The target is 6-carboxy-5,6,7,8-tetrahydropterin synthase from Myxococcia.

Target sequence: MYAIEIGHNIEMAHRLSSPSSPEKCVSIHGHSWWVTVRIASPALDEEGMLIEFGRFKRAWRGWLDDHLDHHLVLRRGDPIADAIVSVQPDARIFLVDGNPTTELLARLLFRQAEATLADLEPAVAARVVHVHLRETLVNAASWDGGGEAH

Starting binder sequence: SLREVMKELLEMLESGNSDMSEVGNMFIEIVLEAVEEGANSEEIRELFRLLWDYIFSGDEDVKEEIIEVLRRLQ

This is the structural model for those sequences.
């Protein structure tokens, strides 16, 4: 298997729910996140590439910029979303199904990288095989697609 | 109250010991108090825009602008 890795920075905030402490508000906190996508293929194209880096990087960065960079990520139904929009209609909020933990965000980024790759129609059987999402110097999460899609 | 939460935020920022998680908590509290009191002045909106920017950037220049706005609102 040939593989490439592509890294990118996201300035993103998120808010986590805490079922064990429902009376305390879990904070909004922003980080400088680093996402690494690994794409693999058993073969290379005629130019010796899995996919042209520039095409993937432009499409990938475009989606990240439009949906996550400088966005607050909240679970769908978080009541703070409506309150924020009521005082700041320009607020950039991205809603997800489930608690926006680093683990869930790693899976979300894996699925979006898959969609981005598929839209480029690569000449070879290239697949996203791993996403690593670094939240801080010491905290990160990864997802490899669950192991059933070969 | 909104006034009390803004005073707490100002004290936290001036202390130099601000934790970005605490800033995020204070942002939520200020949003909720502003909604409840119907506060919608231009300076309150400026405060929200600056806090939003600060949450993403941690930029010390933005922090200083927040402090100036909060001092005017005291």
């Amino acid at each position: 298997m040939y593989a490439i890795e592509i890294g990118h920075n996201i300035e993103m905030a998120h808010r986590l729910s805490s079922p064990s402490s429902p009376e305390k508000c879990v904070s909004i906190h922003g980080h400088s996140w680093w996402v690494t996508v690994r794409i693999a293929s058993p073969a290379l194209d005629e130019e010796g590439m899995l996919i042209e880096f520039g095409r993937f990087k432009r499409a990938w960065r475009g989606w990240l910029d439009d949906h996550l960079d400088h966005h607050l990520v909240l679970r769908r139904g978080d009541p703070i979303a409506d309150a924020i929009v009521s005082v700041q209609p320009d607020a950039r909020i991205f809603l997800v199904d489930g608690n926006p933990t680093t683990e869930l965000l790693a899976r979300l980024l894996f699925r979006q990288a898959e969609a981005t790759l598929a839209d480029l129609e690569p000449a070879v059987a290239a697949r996203v095989v791993h996403v690593h999402l670094r939240e801080t110097l010491v905290n990160a999460a990864s997802w490899d697609g669950g192991g059933e899609a070969h | 109250s909104l006034r009390e939460v803004m005073k707490e935020l100002l004290e936290m920022l001036e202390s130099g010991n601000s934790d970005m998680s605490e800033v995020g908590n204070m942002f939520i509290e200020i949003v909720l108090e502003a909604v409840e009191e119907g506060a919608n002045s231009e300076e309150i909106r400026e405060l929200f825009r600056l806090l939003w920017d600060y949450i993403f950037s941690g930029d010390e220049d933005v922090k200083e602008e927040i402090i100036e706005v909060l001092r005017r609102l005291q």

Every structure and effect described here is a computed prediction, and none rests on measured binding.

## Mutant 1

Binder Val31 touches target Ala83, Ile84 and Val87; binder Phe48 touches Val87; and binder Trp52 lies against target Leu72, Ala91 and Arg92. Is Val31Ala/Phe48Tyr/Trp52Phe favourable or unfavourable for binding?

Prediction: Neither; it looks neutral, so the starting design stays. Ala31 loses target Val87, Tyr48 gains Ile84, and Phe52 keeps the tryptophan's partners. Small losses and gains may cancel.

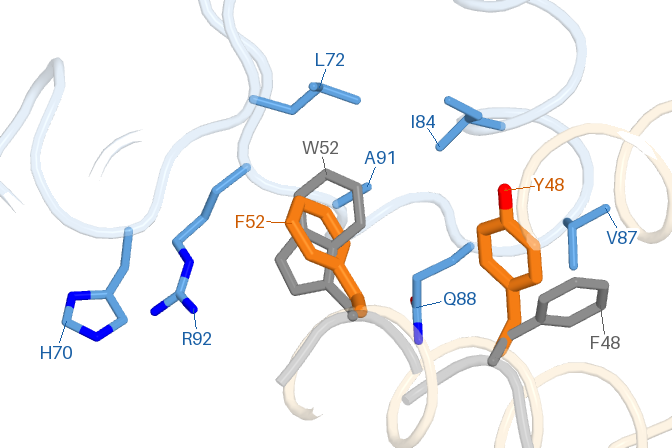
Trp52Phe and Phe48Tyr near target Leu72, Val87 and Ala91, with old side chains gray, new ones orange and target residues blue. These views use one predicted model apiece and draw its polar contacts as dashes; the description keeps to bonds found in a majority of the models.

## Mutant 2

On the binder, Phe27 touches target Ile28 and Ile84, Ile28 meets target Arg15, Ile28 and Ile80, and Ile55 only grazes the target. Can Phe27Tyr/Ile28Val/Ile55Val out-bind the starting design?

Prediction: Yes, it can, and it becomes the best design so far. Tyr27 trades target Ile84 for a hydrogen bond to Gln88, Val28 drops Arg15, and Val55 settles against target Ile28. The added hydroxyl and smaller side chains may together allow a closer fit.

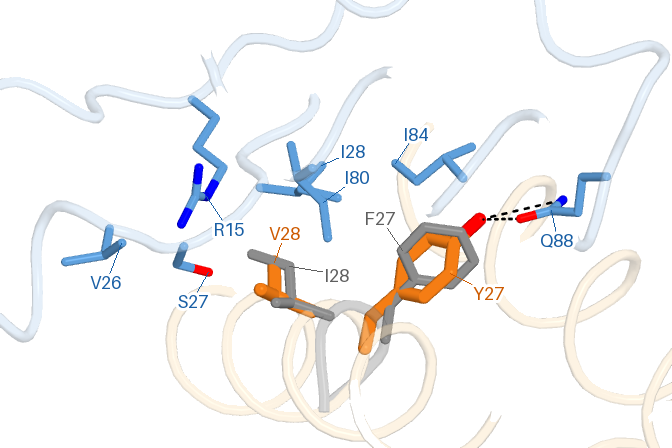
Ile28Val and Phe27Tyr with target Ile28, Ile80 and Gln88.

## Mutant 3

Binder Tyr27 touches target Ile28 and hydrogen-bonds to Gln88, which binder Arg49 only brushes. In what direction, if any, would Tyr27Phe/Arg49Met move binding?

Prediction: Downward, so mutant 2 stays. Phe27 keeps target Ile28 but cannot bond to Gln88, and binder Phe48 also loses its hold on Gln88. The missing hydroxyl is a likely cause, though Met49 may contribute.

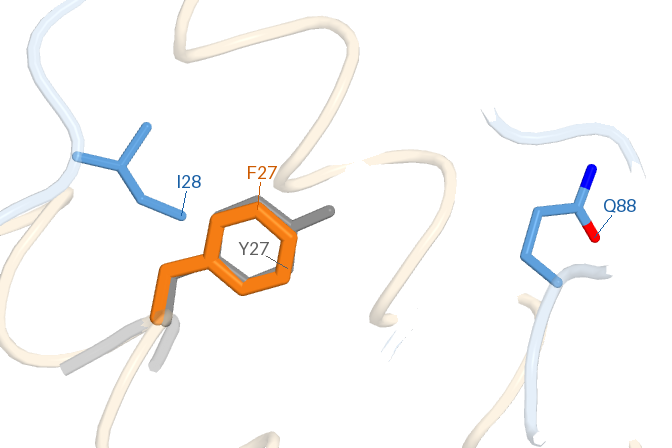
Tyr27Phe with target Ile28 and Gln88.

## Mutant 4

Binder Tyr27 and Phe48 both hydrogen-bond to target Gln88, the latter through its backbone, and they touch target Ile28 and Val87 respectively. Does Tyr27Ala/Phe48Trp make this a better binder?

Prediction: No, a far worse one. Trp48 reaches target Ile84 and bonds to Gln88, but Ala27 makes no lasting contact, and two hydrogen bonds to target Ser27 disappear. Removing the ring probably leaves a gap that tryptophan cannot make up for.

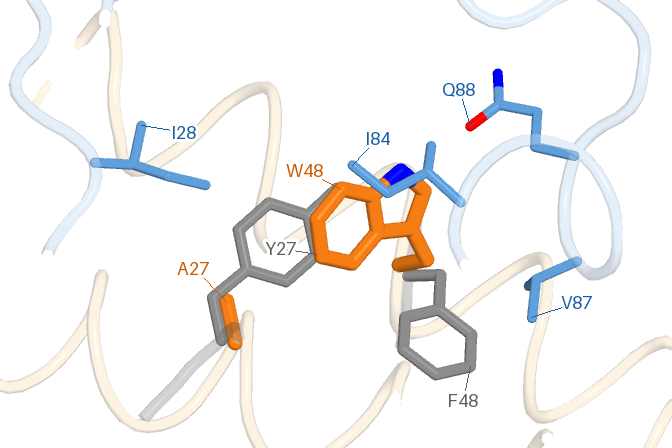
Phe48Trp and Tyr27Ala with target Ile28, Ile84, Val87 and Gln88.

## Mutant 5

Binder Asn25 hydrogen-bonds to target Ser27, binder Trp52 covers target Leu72, Ala91 and Arg92, and binder Val55 touches target Ile28. Is a colleague correct that Asn25Leu/Trp52Glu/Val55Met binds more poorly than mutant 2?

Prediction: Yes, weaker binding is expected. Leu25 and Met55 keep those partners, but Glu52 hardly reaches the target and both bonds to Gln88 go. A carboxylate probably suits this largely nonpolar patch less well than a ring.

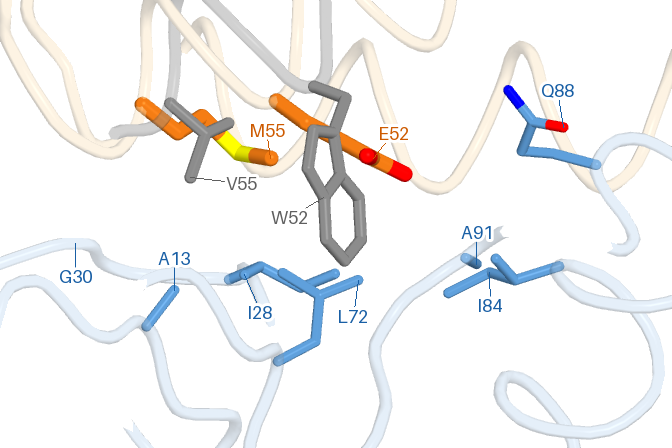
Trp52Glu and Val55Met with target Ile28, Leu72 and Ala91.

## Mutant 6

Binder Ser21 hydrogen-bonds to target Ser27 and His29, while binder Phe56 touches target Glu11, Met12, Ala13, His70 and His71. Binder Glu22 and Glu60 have no regular partners. Is Ser21Glu/Glu22Arg/Phe56Ile/Glu60Lys favourable or unfavourable?

Prediction: Favourable; this is now the best design so far. Ile56 meets target Ala13, Ile28, His71 and Leu72, Glu21 keeps only the Ser27 bond, and binder Asn25 gains another to Ser27. Arg22 and Lys60 stay clear. Isoleucine may fit better than a flat ring, though the charge changes could also matter.

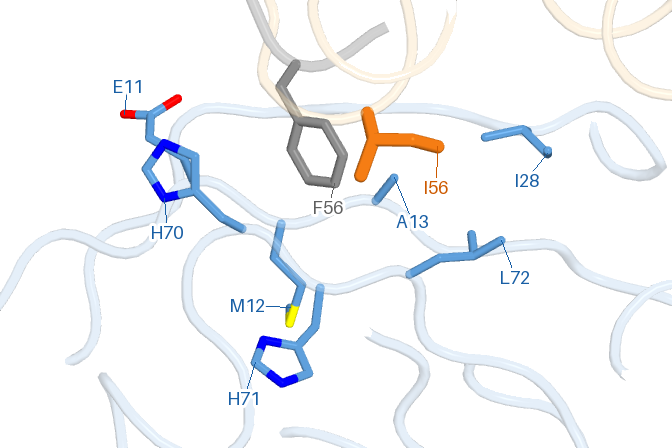
Phe56Ile with target Ala13, Ile28, His71 and Leu72.

## Mutant 7

Binder Trp52 rests on target Leu72, Ala91 and Arg92, and binder Ser57 skims target Glu11 and His70. Can Trp52Phe/Ser57Thr out-bind mutant 6?

Prediction: Yes, it can, and both swaps carry forward. Each keeps the same partners, while binder Tyr27 gains target Ile84 and binder Arg49 gains target Gln88. The smaller ring may let its neighbours settle, but Phe52 also appeared in the neutral mutant 1, so context or Thr57 may matter.

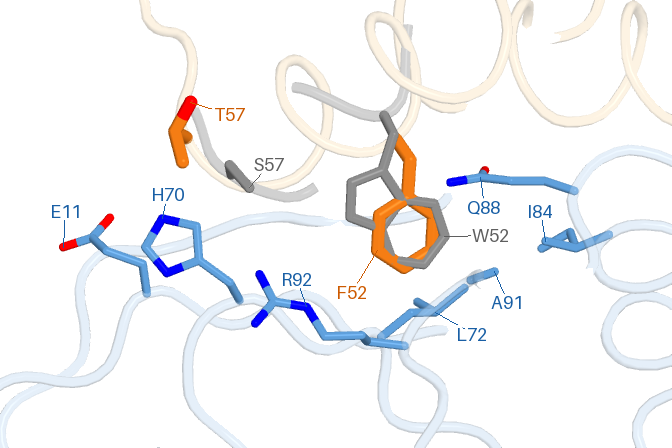
Trp52Phe and Ser57Thr with target Glu11, His70, Leu72 and Ala91.

## Mutant 8

Binder Gly24 skirts target Ser27 and Ile28, and binder Phe48 touches target Val87 and Gln88. Which way, if any, would Gly24Thr/Phe48Met move binding?

Prediction: It stays put, and mutant 7 remains the best design so far. Thr24 gains target Ile28 and Met48 keeps Val87, while two bonds to target Ser27 vanish. A flexible nonpolar chain seems able to replace the ring at 48.

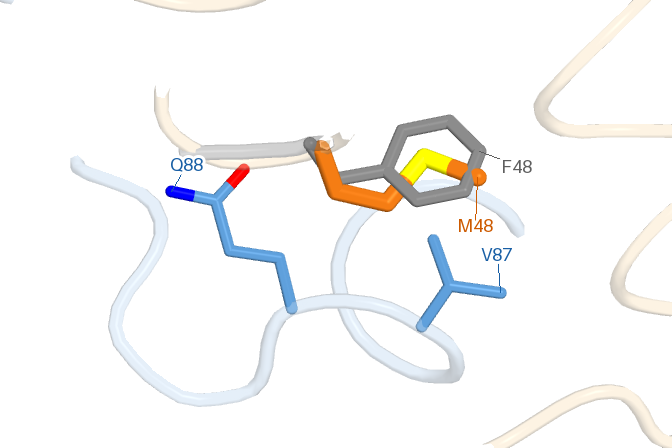
Phe48Met with target Val87 and Gln88.

## Mutant 9

Binder Glu29 has no regular partner, binder Leu32 touches target Lys24 and Ile80, and binder Ile56 meets target Glu11, Met12, His70 and His71. Does Glu29Ala/Leu32Val/Ile56Phe make a better binder?

Prediction: No, a much worse one. Ala29 stays clear, Val32 scarcely reaches target Ile80, and Phe56 adds Ala13, while binder Tyr27 and Val31 lose target Ile84 and Val87. The shorter chain at 32, the returning ring at 56, or both may loosen the nonpolar packing.

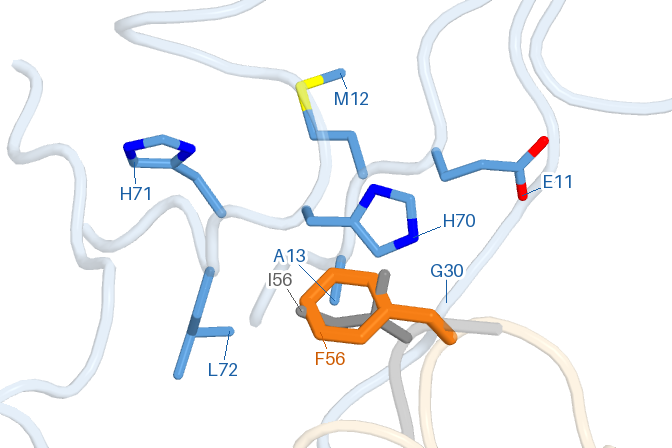
Ile56Phe with target Glu11, Met12, Ala13, His70 and His71.

## Mutant 10

Binder Glu21 bonds to target Ser27, binder Val55 touches target Ile28, and binder Ile56 sits among target Glu11, Met12, His70 and His71. Would you agree with a colleague that Glu21Lys/Val55Ile/Ile56Ala binds more poorly than mutant 7?

Prediction: Yes, far more poorly. Ile55 keeps its contact, but Lys21 loses the bond and Ala56 only grazes the target. Alanine is probably too small to fill the space isoleucine occupied.

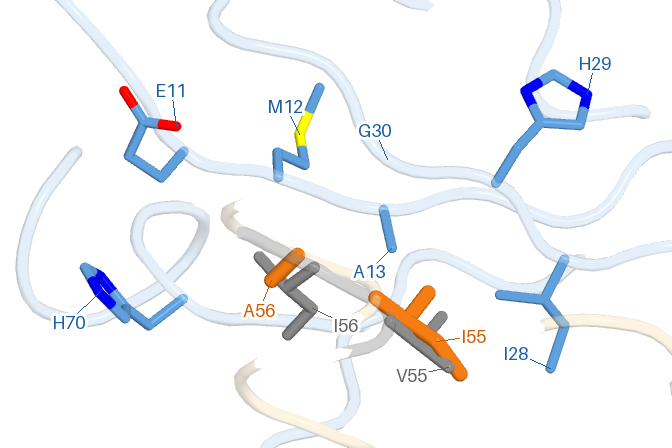
Ile56Ala and Val55Ile with target Glu11, Met12, Ile28 and His70.

## Mutant 11

Binder Asn25 has a backbone hydrogen bond with target Ser27; binder Arg49 touches target Gln88 and forms a salt bridge with Asp90. Is Asn25Ser/Arg49Leu favourable or unfavourable?

Prediction: Neither, so mutant 7 stays. Ser25 preserves the bond, and Leu49 keeps target Gln88 without the salt bridge. That charge pair seems dispensable, perhaps because water competes for it.

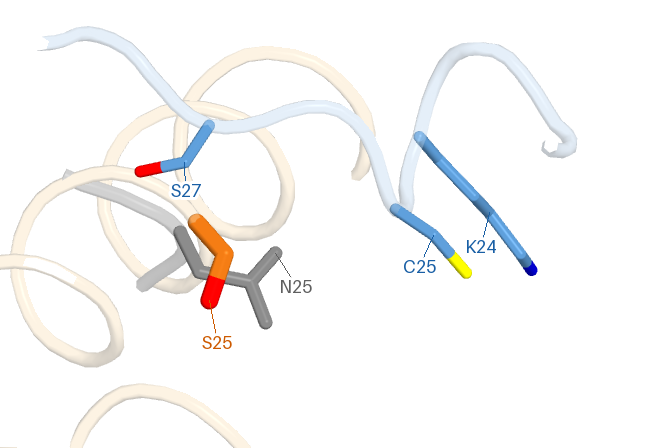
Asn25Ser with target Lys24, Cys25 and Ser27.

## Mutant 12

Binder Glu4 lies away from the interface, binder Asn25 bonds to target Ser27, and binder Val28 touches target Lys24, Ile28 and Ile80. Can Glu4Pro/Asn25Asp/Val28Thr out-bind mutant 7?

Prediction: No, it ties. Pro4 makes no contact, Asp25 bonds to target Ser27, and Thr28 keeps only Ile80. Threonine's valine-like shape may be enough here.

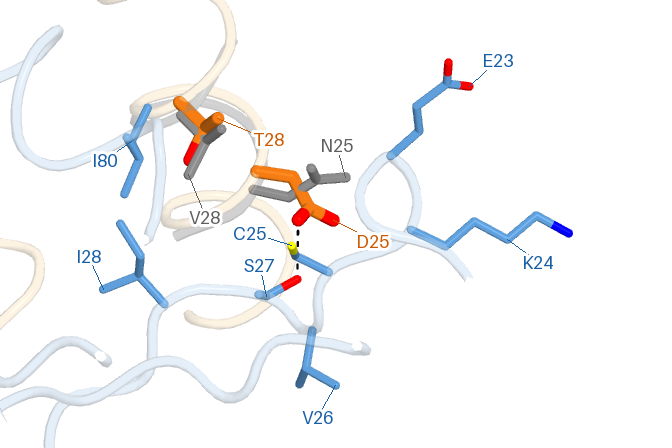
Val28Thr and Asn25Asp with target Ser27, Ile28 and Ile80.

## Mutant 13

Binder Val28 and Val55 both touch target Ile28, with Val28 also meeting target Lys24 and Ile80. Binder Gly38 and Leu73 lack partners. In what direction would Val28Ile/Gly38Arg/Val55Ile/Leu73Met move binding?

Prediction: In neither; it holds level. Binder Ile28 exchanges target Lys24 for Arg15, and the other contacts of these positions are unchanged. Both isoleucines seem tolerated, which points towards Tyr27 as the useful swap in mutant 2.

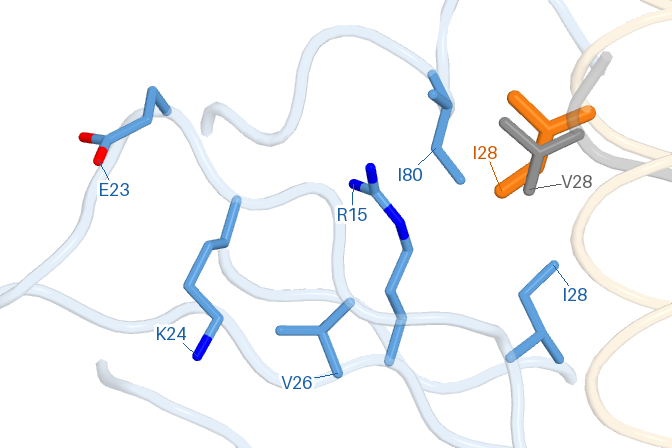
Val28Ile with target Arg15, Lys24, Ile28 and Ile80.

## Mutant 14

Binder Tyr27 lies against target Ile28 and Ile84, and binder Leu32 against target Lys24 and Ile80. Does Tyr27Arg/Leu32Ala make a better binder?

Prediction: No, a far worse one. The complex cannot be modelled reliably, so the new contacts are unknown. Placing a charge beside two isoleucines while shortening another nonpolar side chain plausibly undermines the interface.

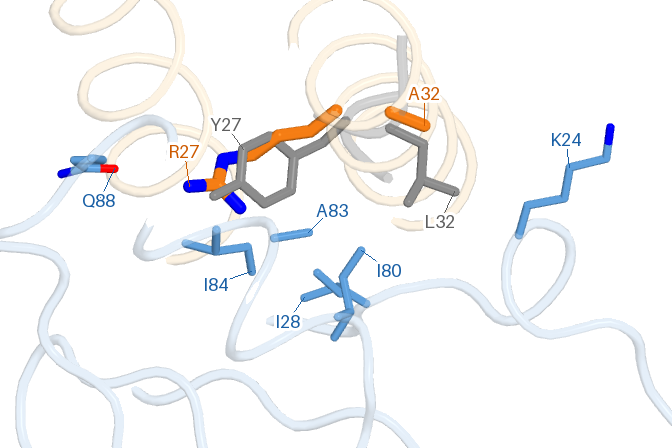
Tyr27Arg and Leu32Ala, laid onto the earlier design's pose, with target Ile28, Ile80 and Ile84.

## Mutant 15

Binder Glu21 bonds to target Ser27, binder Val28 touches target Lys24, Ile28 and Ile80, and binder Glu29 is unpaired. A colleague expects Glu21Lys/Val28Met/Glu29Asp to bind more poorly than mutant 7; do you?

Prediction: No, binding is comparable. Lys21 loses the bond, Met28 spreads to target Arg15 and Ser27, and Asp29 forms a salt bridge with target Lys24. With Lys21 and Ile55 each now seen in a neutral mutant, Ala56 is the likeliest cause of mutant 10's decline.

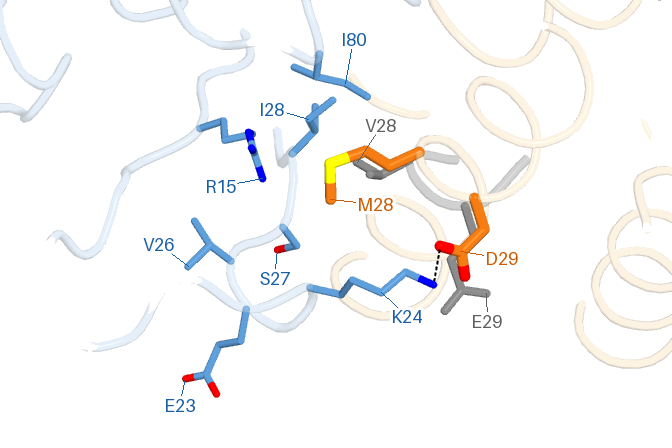
Val28Met and Glu29Asp with target Arg15, Lys24, Ile28 and Ile80.

## Mutant 16

Binder Asn25 bonds to target Ser27, while binder Glu64 and Leu73 sit outside the interface. Is Asn25Asp/Glu64Gln/Leu73Met favourable or unfavourable?

Prediction: It looks neutral. Asp25 again bonds to target Ser27, and the other two stay clear. Aspartate resembles asparagine in size, and its charge appears tolerated.

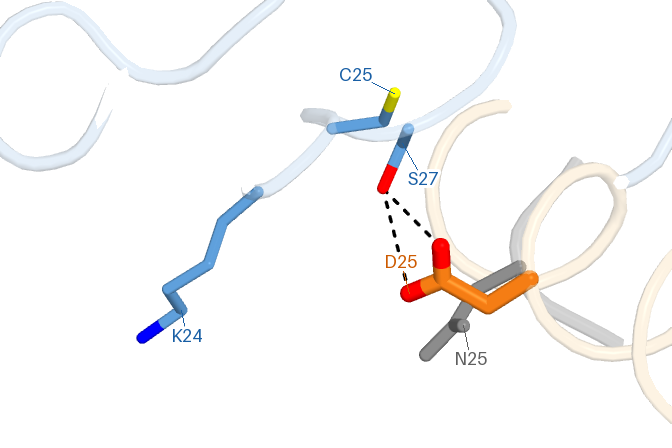
Asn25Asp with target Lys24, Cys25 and Ser27.

## Mutant 17

On the binder, Glu29 is unpaired, Leu32 touches target Lys24 and Ile80, Phe48 touches target Val87 and Gln88, and Arg49 meets target Gln88 and Asp90. Can Glu29Arg/Leu32His/Phe48Met/Arg49Ala out-bind mutant 7?

Prediction: No, they finish level. His32 keeps target Ile80 and Met48 keeps Val87; Arg29 finds no partner and Ala49 drops the salt bridge. Position 32 may need enough reach more than it needs leucine itself.

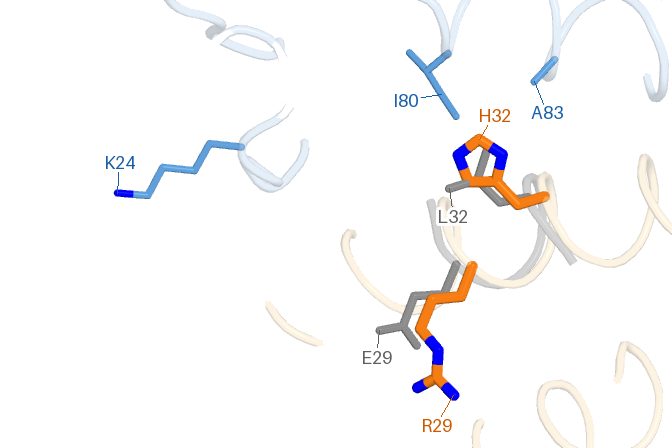
Leu32His and Glu29Arg with target Lys24, Ile80 and Ala83.

## Mutant 18

Binder Glu21 bonds to target Ser27, binder Phe48 touches target Val87 and Gln88, and binder Ile56 meets target Glu11, Met12, His70 and His71. Which way, if any, would Glu21Phe/Phe48Leu/Ile56Arg move binding?

Prediction: Sharply downward. Phe21 adds contacts with target Lys24 and His29, and Leu48 keeps its partners, but Arg56 loses Glu11 and His71. A long, charged side chain probably fits this site poorly, though the swaps are not separated.

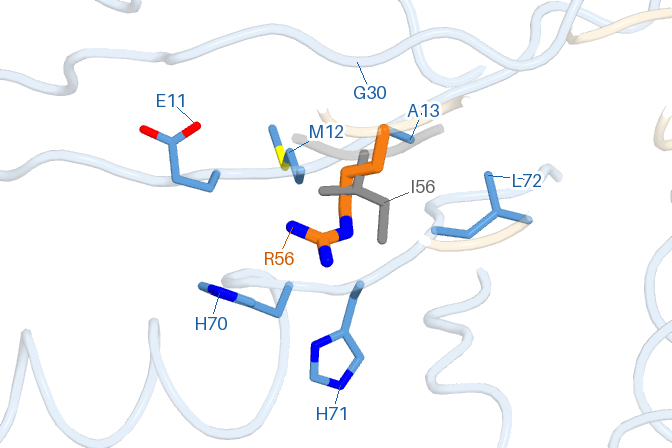
Ile56Arg with target Glu11, Met12, Ala13, His70 and His71.

## What the predictions favor

The best design overall is mutant 7, which combines the swaps of mutants 2, 6 and 7 and is predicted to bind far better than the start.

Final binder sequence: SLREVMKELLEMLESGNSDMERVGNMYVEIVLEAVEEGANSEEIRELFRLLFDYVITGDKDVKEEIIEVLRRLQ

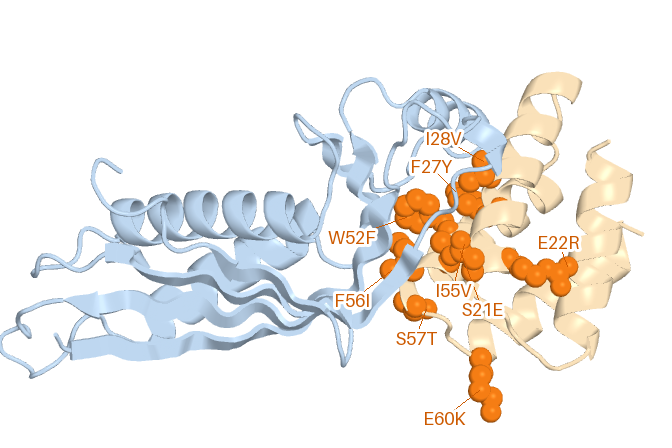
The whole final complex, target pale blue and binder pale orange, with side chains that differ from the start as orange spheres.

The predictions favor nonpolar packing from the binder's second and third helices. At binder position 27 they prefer tyrosine against target Ile28 and Ile84, although its bond to Gln88 does not persist in the final model. They favor phenylalanine at 52, over target Leu72, Ala91 and Arg92, and isoleucine at 56, beside target Met12, His70 and His71. Position 32 appears to need leucine or something of similar reach to meet target Ile80, while binder Val31 and Val35 cover target Ala83.

Other binder positions look more forgiving: 28 accepts valine, isoleucine, threonine or methionine, 48 accepts phenylalanine, tyrosine or methionine, and 55 accepts valine or isoleucine. Small polar residues suffice at 25, and the salt bridge from 49 seems optional.

The swaps to avoid, each seen only alongside others, are alanine or arginine at binder positions 27 and 56, a return to phenylalanine at either, glutamate at 52, and valine or alanine at 32.